How does a small protein hold on to a surface where acidic and basic side chains alternate with scattered hydrophobic patches? Covering the patches is favorable, but each polar group taken out of water needs a new partner. That was the problem posed by a helix-and-loop site on a HEPN domain-containing protein from Rhodospirillales.

The target sequence: MPDSPTAKTFFALAEEDLRAAELSMEAAPHSAYSLLARAAEKAAKAVLCHEGIRPPKTHSLDALASLLPVDHKWRLPIGDLENISIAAVSAGYPTTEGTPFDLPSAEEMKKSAAEVRKLVSGIHRYLGLSRP

The starting binder, a 93-residue miniprotein: GEIYHLAGNKVVVSKELAEKLDELAKEFIELGEAAYEAFRYLAAGKKEFAKGMSKEARELAIKMIRLILEHAEEMSEEERRNFEEALKALESV

Backbone model:
């Protein structure tokens, strides 16, 4: 069991972002969606640190997944969420007309939140960390 | 074959090809954070990002896309179109 303070910190920050996204989804949906993507990113970086891999400065879940071995348990689940990461970038900026970007439906946003929660919970068990 | 994720696209490739693509991805990430981000937006259909990539980044992107188009074991029509459009944009710069 690697004793990685950096992995523990990335994971704690991932859970914080995810909890904030879940709490703010109705009131601040653009911000909540960005937090979902950040939570997944930090959880992926926690896995990389746990494996002894220094995480690069990227927001791409596909890039982070590519640093894990091809048969790694978390490679595919991390990569499966890349579309959330790509969509979250748009949600953080105005359109060319200066208006807010259209978000996915409330149902789709809830689905995305559930997918990120599933990833974070699974990685928590994988890392063997005590509750924060 | 192995499932390979690239910029929201999902293809089936041999293990050997997946490992080769991973090596290229590591080289690409080492060129700088901005270069890889531009590539992932391009591969997701945002063609305007091709013009902002350095020559080195474009060459790596072209190499990765050509390997996928030529050697992937499975690819959807949409994924093939995304990669073909990205390649065209990169070669037009």
């Amino acid at each position: 069991m690697p004793d990685s303070p950096t992995a523990k910190t990335f994971f704690a920050l991932a859970e914080e972002d995810l909890r904030a996204a879940e709490l703010s989804m109705e009131a601040a949906p653009h911000s909540a969606y960005s937090l979902l993507a950040r939570a997944a990113e930090k959880a992926a970086k926690a896995v990389l640190c746990h494996e002894g891999i220094r995480p690069p400065k990227t927001h791409s879940l596909d890039a982070l997944a590519s640093l894990l071995p091809v048969d790694h348990k978390w490679r595919l689940p991390i990569g499966d969420l890349e579309n959330i990461s790509i969509a979250a970038v748009s949600a953080g900026y105005p359109t060319t007309e200066g208006t807010p970007f259209d978000l996915p439906s409330a149902e789709e946003m809830k689905k995305s939140a559930a997918e990120v929660r599933k990833l974070v919970s699974g990685i928590h068990r994988y890392l063997g960390l005590s509750r924060p | 074959g192995e499932i390979y994720h690239l910029a929201g696209n999902k293809v089936v490739v041999s293990k050997e090809l997946a490992e080769k693509l991973d090596e290229l991805a590591k080289e690409f990430i080492e060129l700088g954070e901005a270069a890889y981000e531009a590539f992932r937006y391009l591969a997701a259909g945002k063609k305007e990002f091709a013009k902002g990539m350095s020559k080195e980044a474009r060459e790596l992107a072209i190499k990765m896309i050509r390997l996928i188009l030529e050697h992937a074991e499975e690819m959807s029509e949409e994924e093939r179109r995304n990669f073909e459009e990205a390649l065209k944009a990169l070669e037009s710069v």

All structures and effects on binding here were a model's predictions, presumably reasonable but never measured. Each trial was built on and compared with the reference, the leading design at that moment. Residues mentioned with numbers below 50 belong to the binder, and those above to the target.

## Trial 1

We began with I29->F + E33->T. In the binder's first helix, I29 lay against the target's P56 and A63; in the second, E33 touched K57. The pair was inferior by the score. The model could not place this binder reliably, so neither substitution could be singled out.

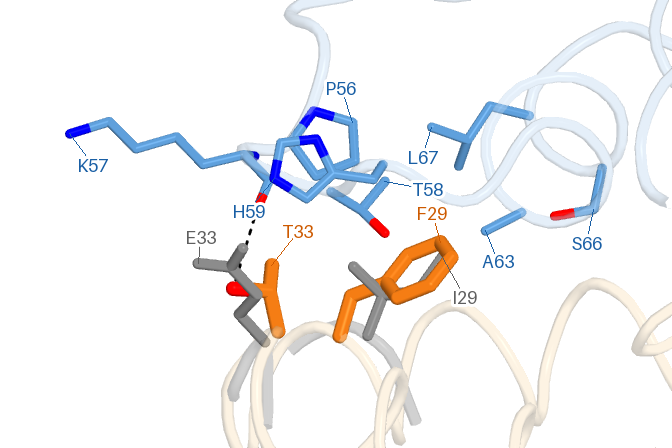
I29->F + E33->T near target P56, K57 and A63, with old side chains gray, new ones orange and target residues blue. Each close-up shows one of several predicted models, with close polar atoms joined by dashes; the discussion ignores those that don't recur across predictions.

## Trial 2

Next came E33->S + R40->H. Besides E33's contact with K57, this altered a second-helix arginine that touched S60, formed a salt bridge with E82 and hydrogen-bonded to S85. Predicted affinity decreased sharply, and the pose became uncertain. A shorter, mostly neutral histidine would probably struggle to replace that network, though serine may have contributed.

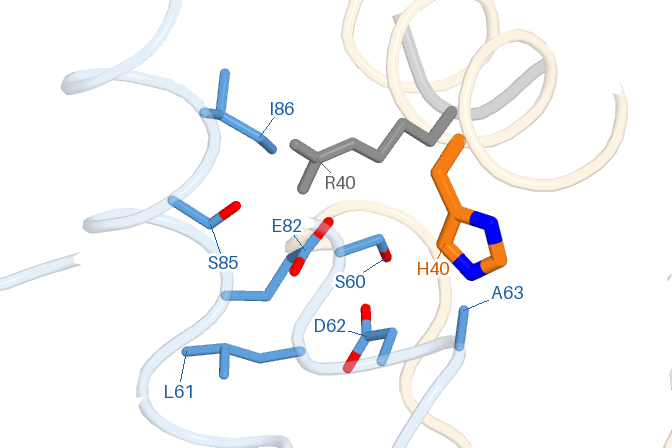
R40->H near target S60, E82 and S85.

## Trial 3

E33->L + Y36->F changed the neighbor of K57 and a second-helix tyrosine resting on S60 and A63. The variant was far less likely to bind, by the model, and had no dependable placement. All three pairs that removed E33 had lost ground, hinting that its negative charge suited the target lysine, but none isolated it.

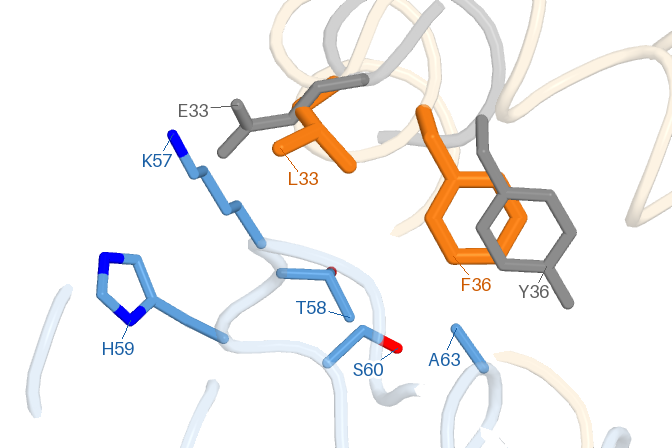
E33->L + Y36->F near target K57, S60 and A63.

## Trial 4

G8->I altered the loop between the binder's first two strands, where the glycine backbone hydrogen-bonded to D62. It was predicted to destabilize the complex. Isoleucine reached E82 and N83, and E33 gained T58, but the bond to D62 disappeared. A branched side chain may have distorted a turn suited to glycine.

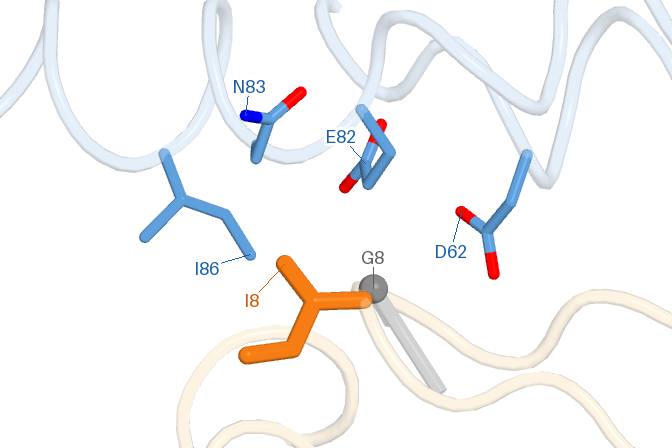
G8->I near target D62, E82 and N83.

## Trial 5

Next door, A7->K replaced another residue whose backbone bonded to D62. This was predicted to diminish binding greatly. With no trustworthy pose the cause remained open, but the loop perhaps lacked room for lysine, however attractive the nearby acids.

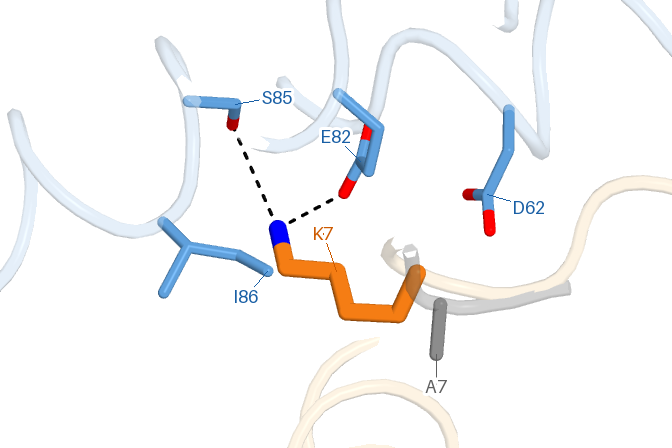
A7->K near target D62 and E82.

## Trial 6

In H5->R + Y36->E, the first-strand histidine had touched G79 and D80 and hydrogen-bonded to the latter, while the tyrosine had covered S60 and A63. The result was far inferior by the score, with no clear binding position. Either arginine's length or glutamate's charge could have been responsible.

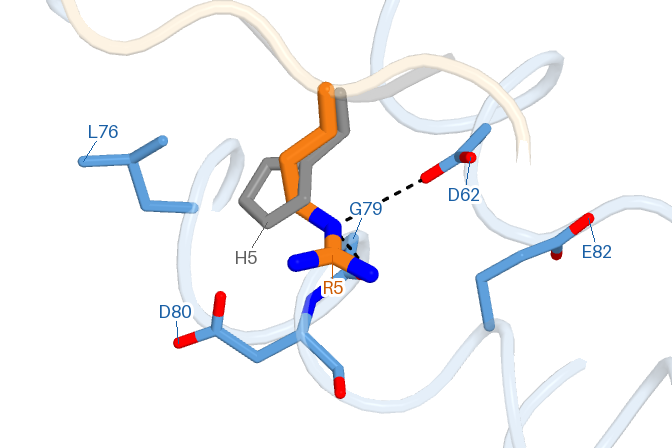
H5->R near target G79 and D80.

## Trial 7

R40->Q + A44->F changed the partner of S60, E82 and S85, and a second-helix alanine against I86. Predicted affinity decreased steeply, and the model settled on no arrangement. Glutamine cannot form a salt bridge, and phenylalanine may have crowded I86.

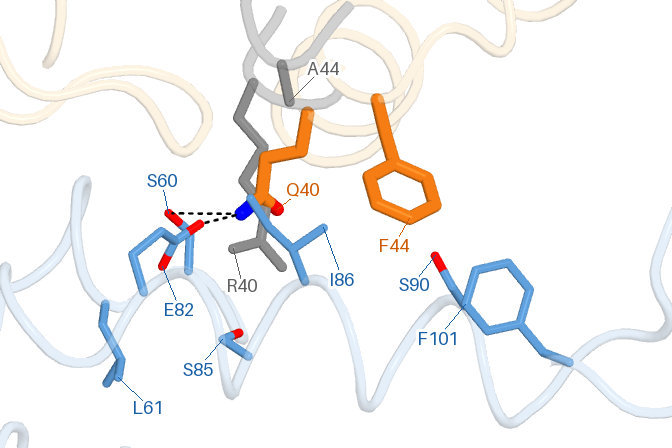
R40->Q + A44->F near target E82, S85 and I86.

## Trial 8

D22->T replaced a first-helix aspartate that touched S66 and paired with R75. Binding was less likely, by the model. Threonine hydrogen-bonded to R75 but lost S66, and a neutral hydroxyl was presumably a poorer partner for arginine than a carboxylate.

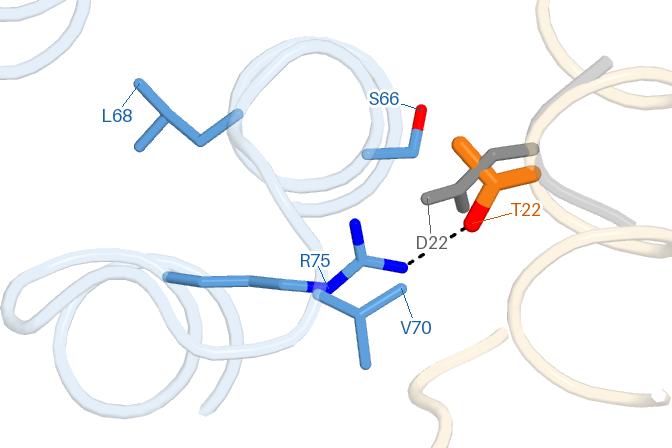
D22->T near target S66 and R75.

## Trial 9

A35->P changed a second-helix residue with no lasting target contact. It was predicted to stabilize the complex and became the reference. Proline made no steady contact either, so the contacts did not explain the gain. It may have subtly reshaped the start of this helix.

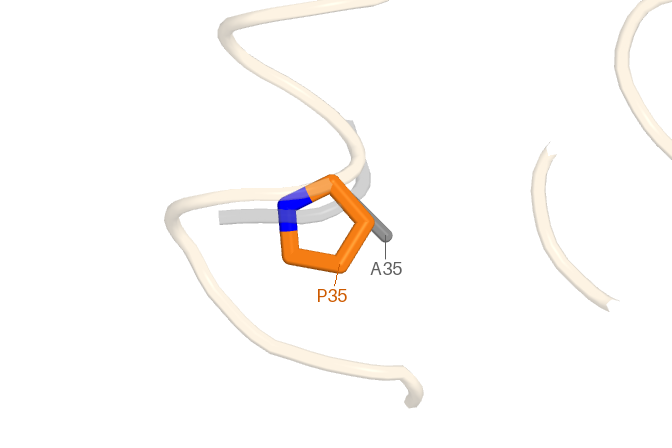
A35->P, with no target residue close enough to draw.

## Trial 10

E2->M + Y36->V replaced a first-strand glutamate against V70 and the tyrosine over S60 and A63. Predicted affinity increased, and both substitutions were carried forward. Methionine stayed on V70, while valine only grazed T58, S60 and A63. The binder's K15 and E19 now also met V70, and I29 reached L67. Methionine plausibly suited a hydrophobic neighbor, and valine may have let the binder settle differently, but their shares could not be separated.

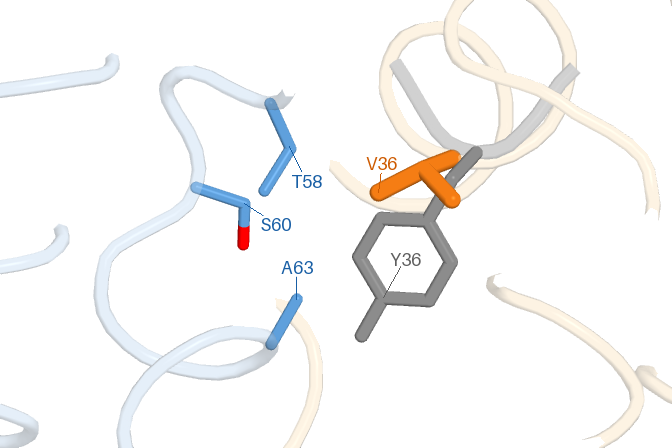
Y36->V near target T58, S60 and A63.

## Trial 11

A7->I + I29->M altered the loop residue bonded to D62 and the isoleucine spanning P56, A63 and L67. The pair was predicted to destabilize the complex severely, leaving its geometry unresolved. Bulk at position 7 was again a suspect, although methionine might also have fitted poorly.

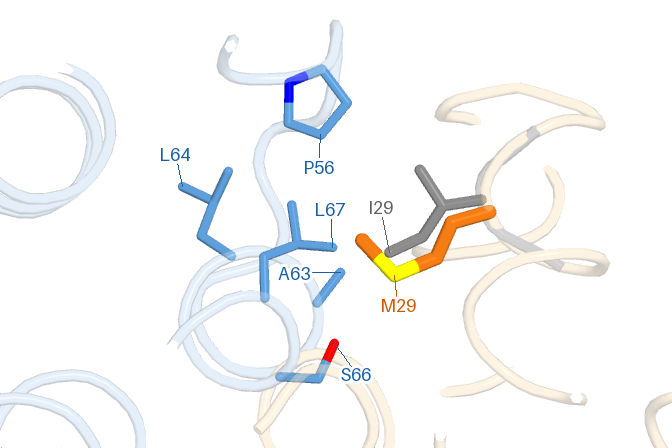
I29->M, laid onto the earlier design's pose, near target P56, A63 and L67.

## Trial 12

I3->F + H5->N both fell in the first strand. I3 lay against L76; H5 by then touched D62, G79 and D80, hydrogen-bonding to D80 and the G79 backbone. This variant was superior by the score and became the reference. Phenylalanine stayed on L76, and asparagine kept the G79 contact and D80 bond, while the histidine's other interactions and Y41's contact with V89 were lost. A larger hydrophobic face beside a compact donor may have fitted better, though neither was tested alone.

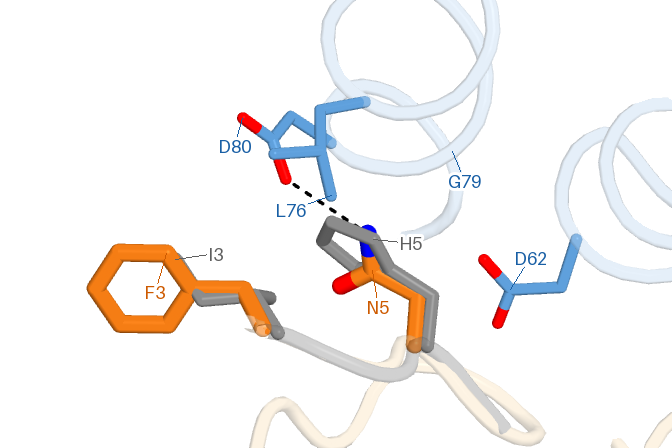
I3->F + H5->N near target L76, G79 and D80.

## Trial 13

K10->T + E37->Y replaced a second-strand lysine paired with D80 and a second-helix glutamate hydrogen-bonded to T58 and the H59 backbone. Together they were predicted to diminish binding substantially. Threonine scarcely reached D80, and tyrosine leaned on H59 and V89. Added contacts from R40 to E82 and Y41 to V89 apparently could not repay the lost polar bonds.

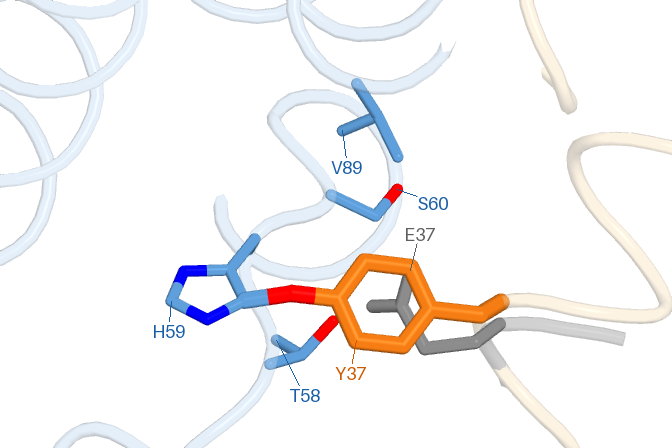
E37->Y near target T58, H59 and V89.

## Trial 14

L6->Y changed a first-strand leucine that only brushed D62. Predicted affinity decreased. Tyrosine was equally peripheral, but R40 lost its E82 salt bridge and I86 contact, while gaining a bond to the S85 backbone; Y41 regained V89. The cost may therefore have been indirect.

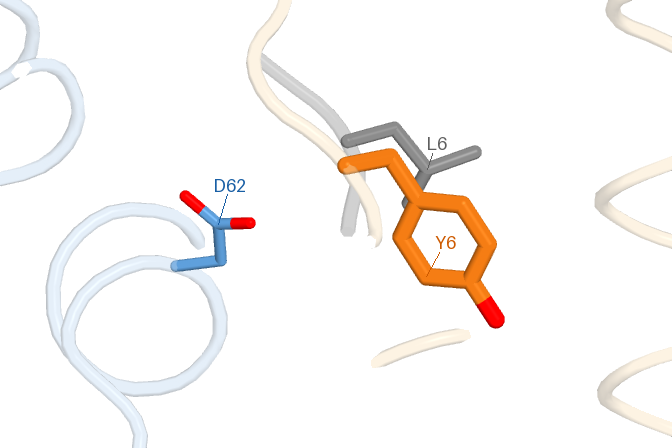
L6->Y near target D62.

## Trial 15

K10->H changed only the lysine paired with D80. The binder became far less likely to bind, by the model. Histidine touched and hydrogen-bonded to D80, and Y41 met V89, but the salt bridge was gone. As with the threonine variant, the missing positive charge was a likely cause.

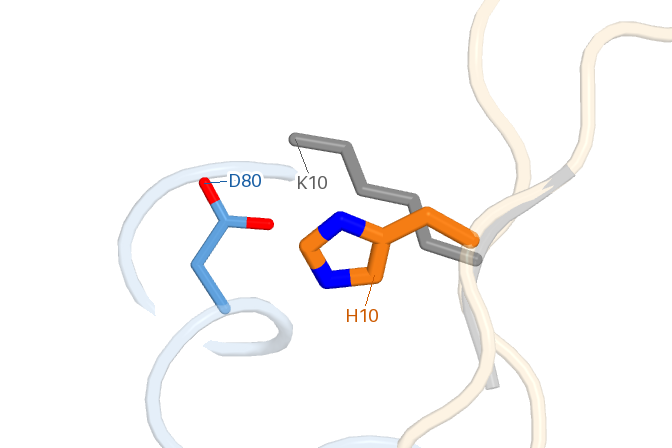
K10->H near target D80.

## Trial 16

A7->G + A38->G trimmed the loop alanine bonded to D62 and a second-helix alanine without steady target contact. Predicted affinity was essentially unchanged, and the reference stayed. G7 kept the backbone bond, L6 added another to D62, and G38 remained out of contact. Position 7 seemed to need smallness more than a methyl group.

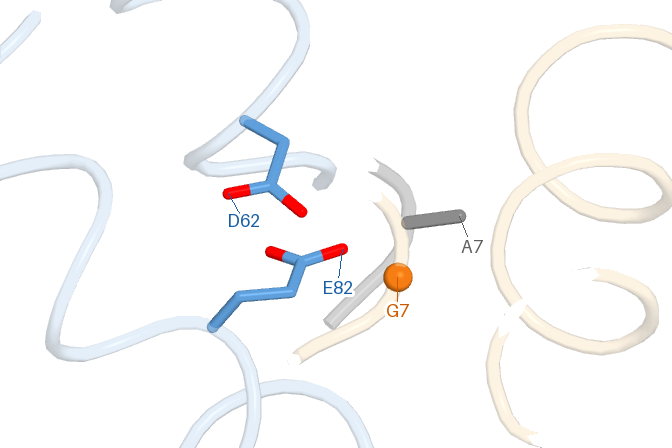
A7->G near target D62 and E82.

## Trial 17

L6->P returned to the leucine at the edge of D62. It was predicted to destabilize the complex strongly. Proline still skimmed D62 and Y41 met V89, which explained little. Lacking a backbone NH, proline probably disturbed the strand leading into the loop.

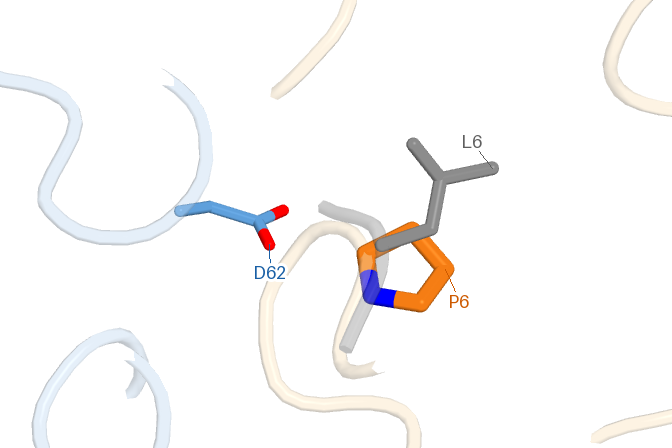
L6->P near target D62.

## Trial 18

L6->V + N9->L replaced that same leucine and a second-strand asparagine with no persistent target contact. The pair was comparable by the score and was not kept. Both new residues only grazed D62. Valine suits strands, which may explain why it was tolerated.

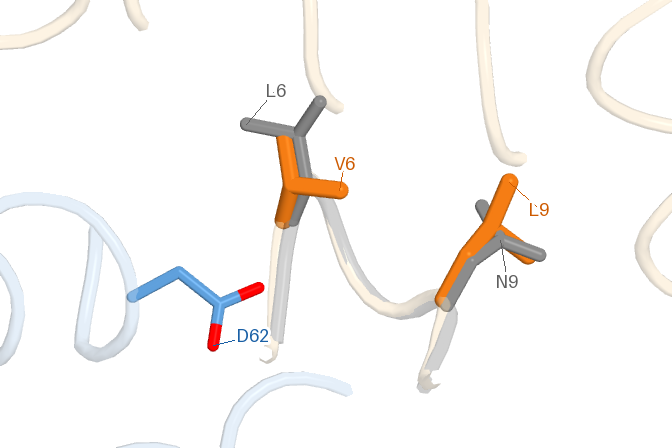
L6->V + N9->L near target D62.

## The design and the site

The best design came from trial 12 and carried E2->M + I3->F + H5->N + A35->P + Y36->V. It was far superior to the start by the score, with a confidently modelled interface.

Its sequence: GMFYNLAGNKVVVSKELAEKLDELAKEFIELGEAPVEAFRYLAAGKKEFAKGMSKEARELAIKMIRLILEHAEEMSEEERRNFEEALKALESV

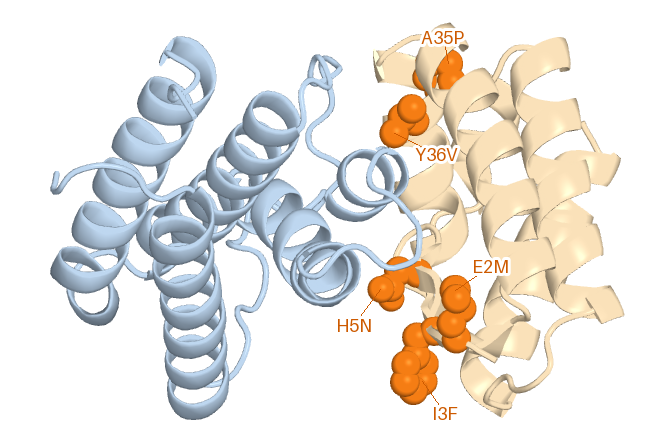
The final complex, with the target pale blue, the binder pale orange and side chains that differ from the start as orange spheres.

What did this target want? The predictions favored charged partners for its charges: K10 for D80 and D22 for R75, both tested singly. Paired substitutions also supported keeping R40 for E82 and S85, E37 for T58 and H59, and E33 beside K57.

Around that polar framework, they favored hydrophobic side chains on hydrophobic patches, with M2 on V70, F3 on L76 and I29 across P56, A63 and L67. The compact donor N5 served D80, and valine sufficed at position 36, though these assignments all rested on paired changes. P35 helped without steadily touching the target.

Finally, the predictions favored small residues at positions 7 and 8, whose backbones bonded to D62, with leucine or valine at position 6. They argued against bulk in that loop, proline or tyrosine just before it, and trading a salt bridge for a neutral hydrogen bond.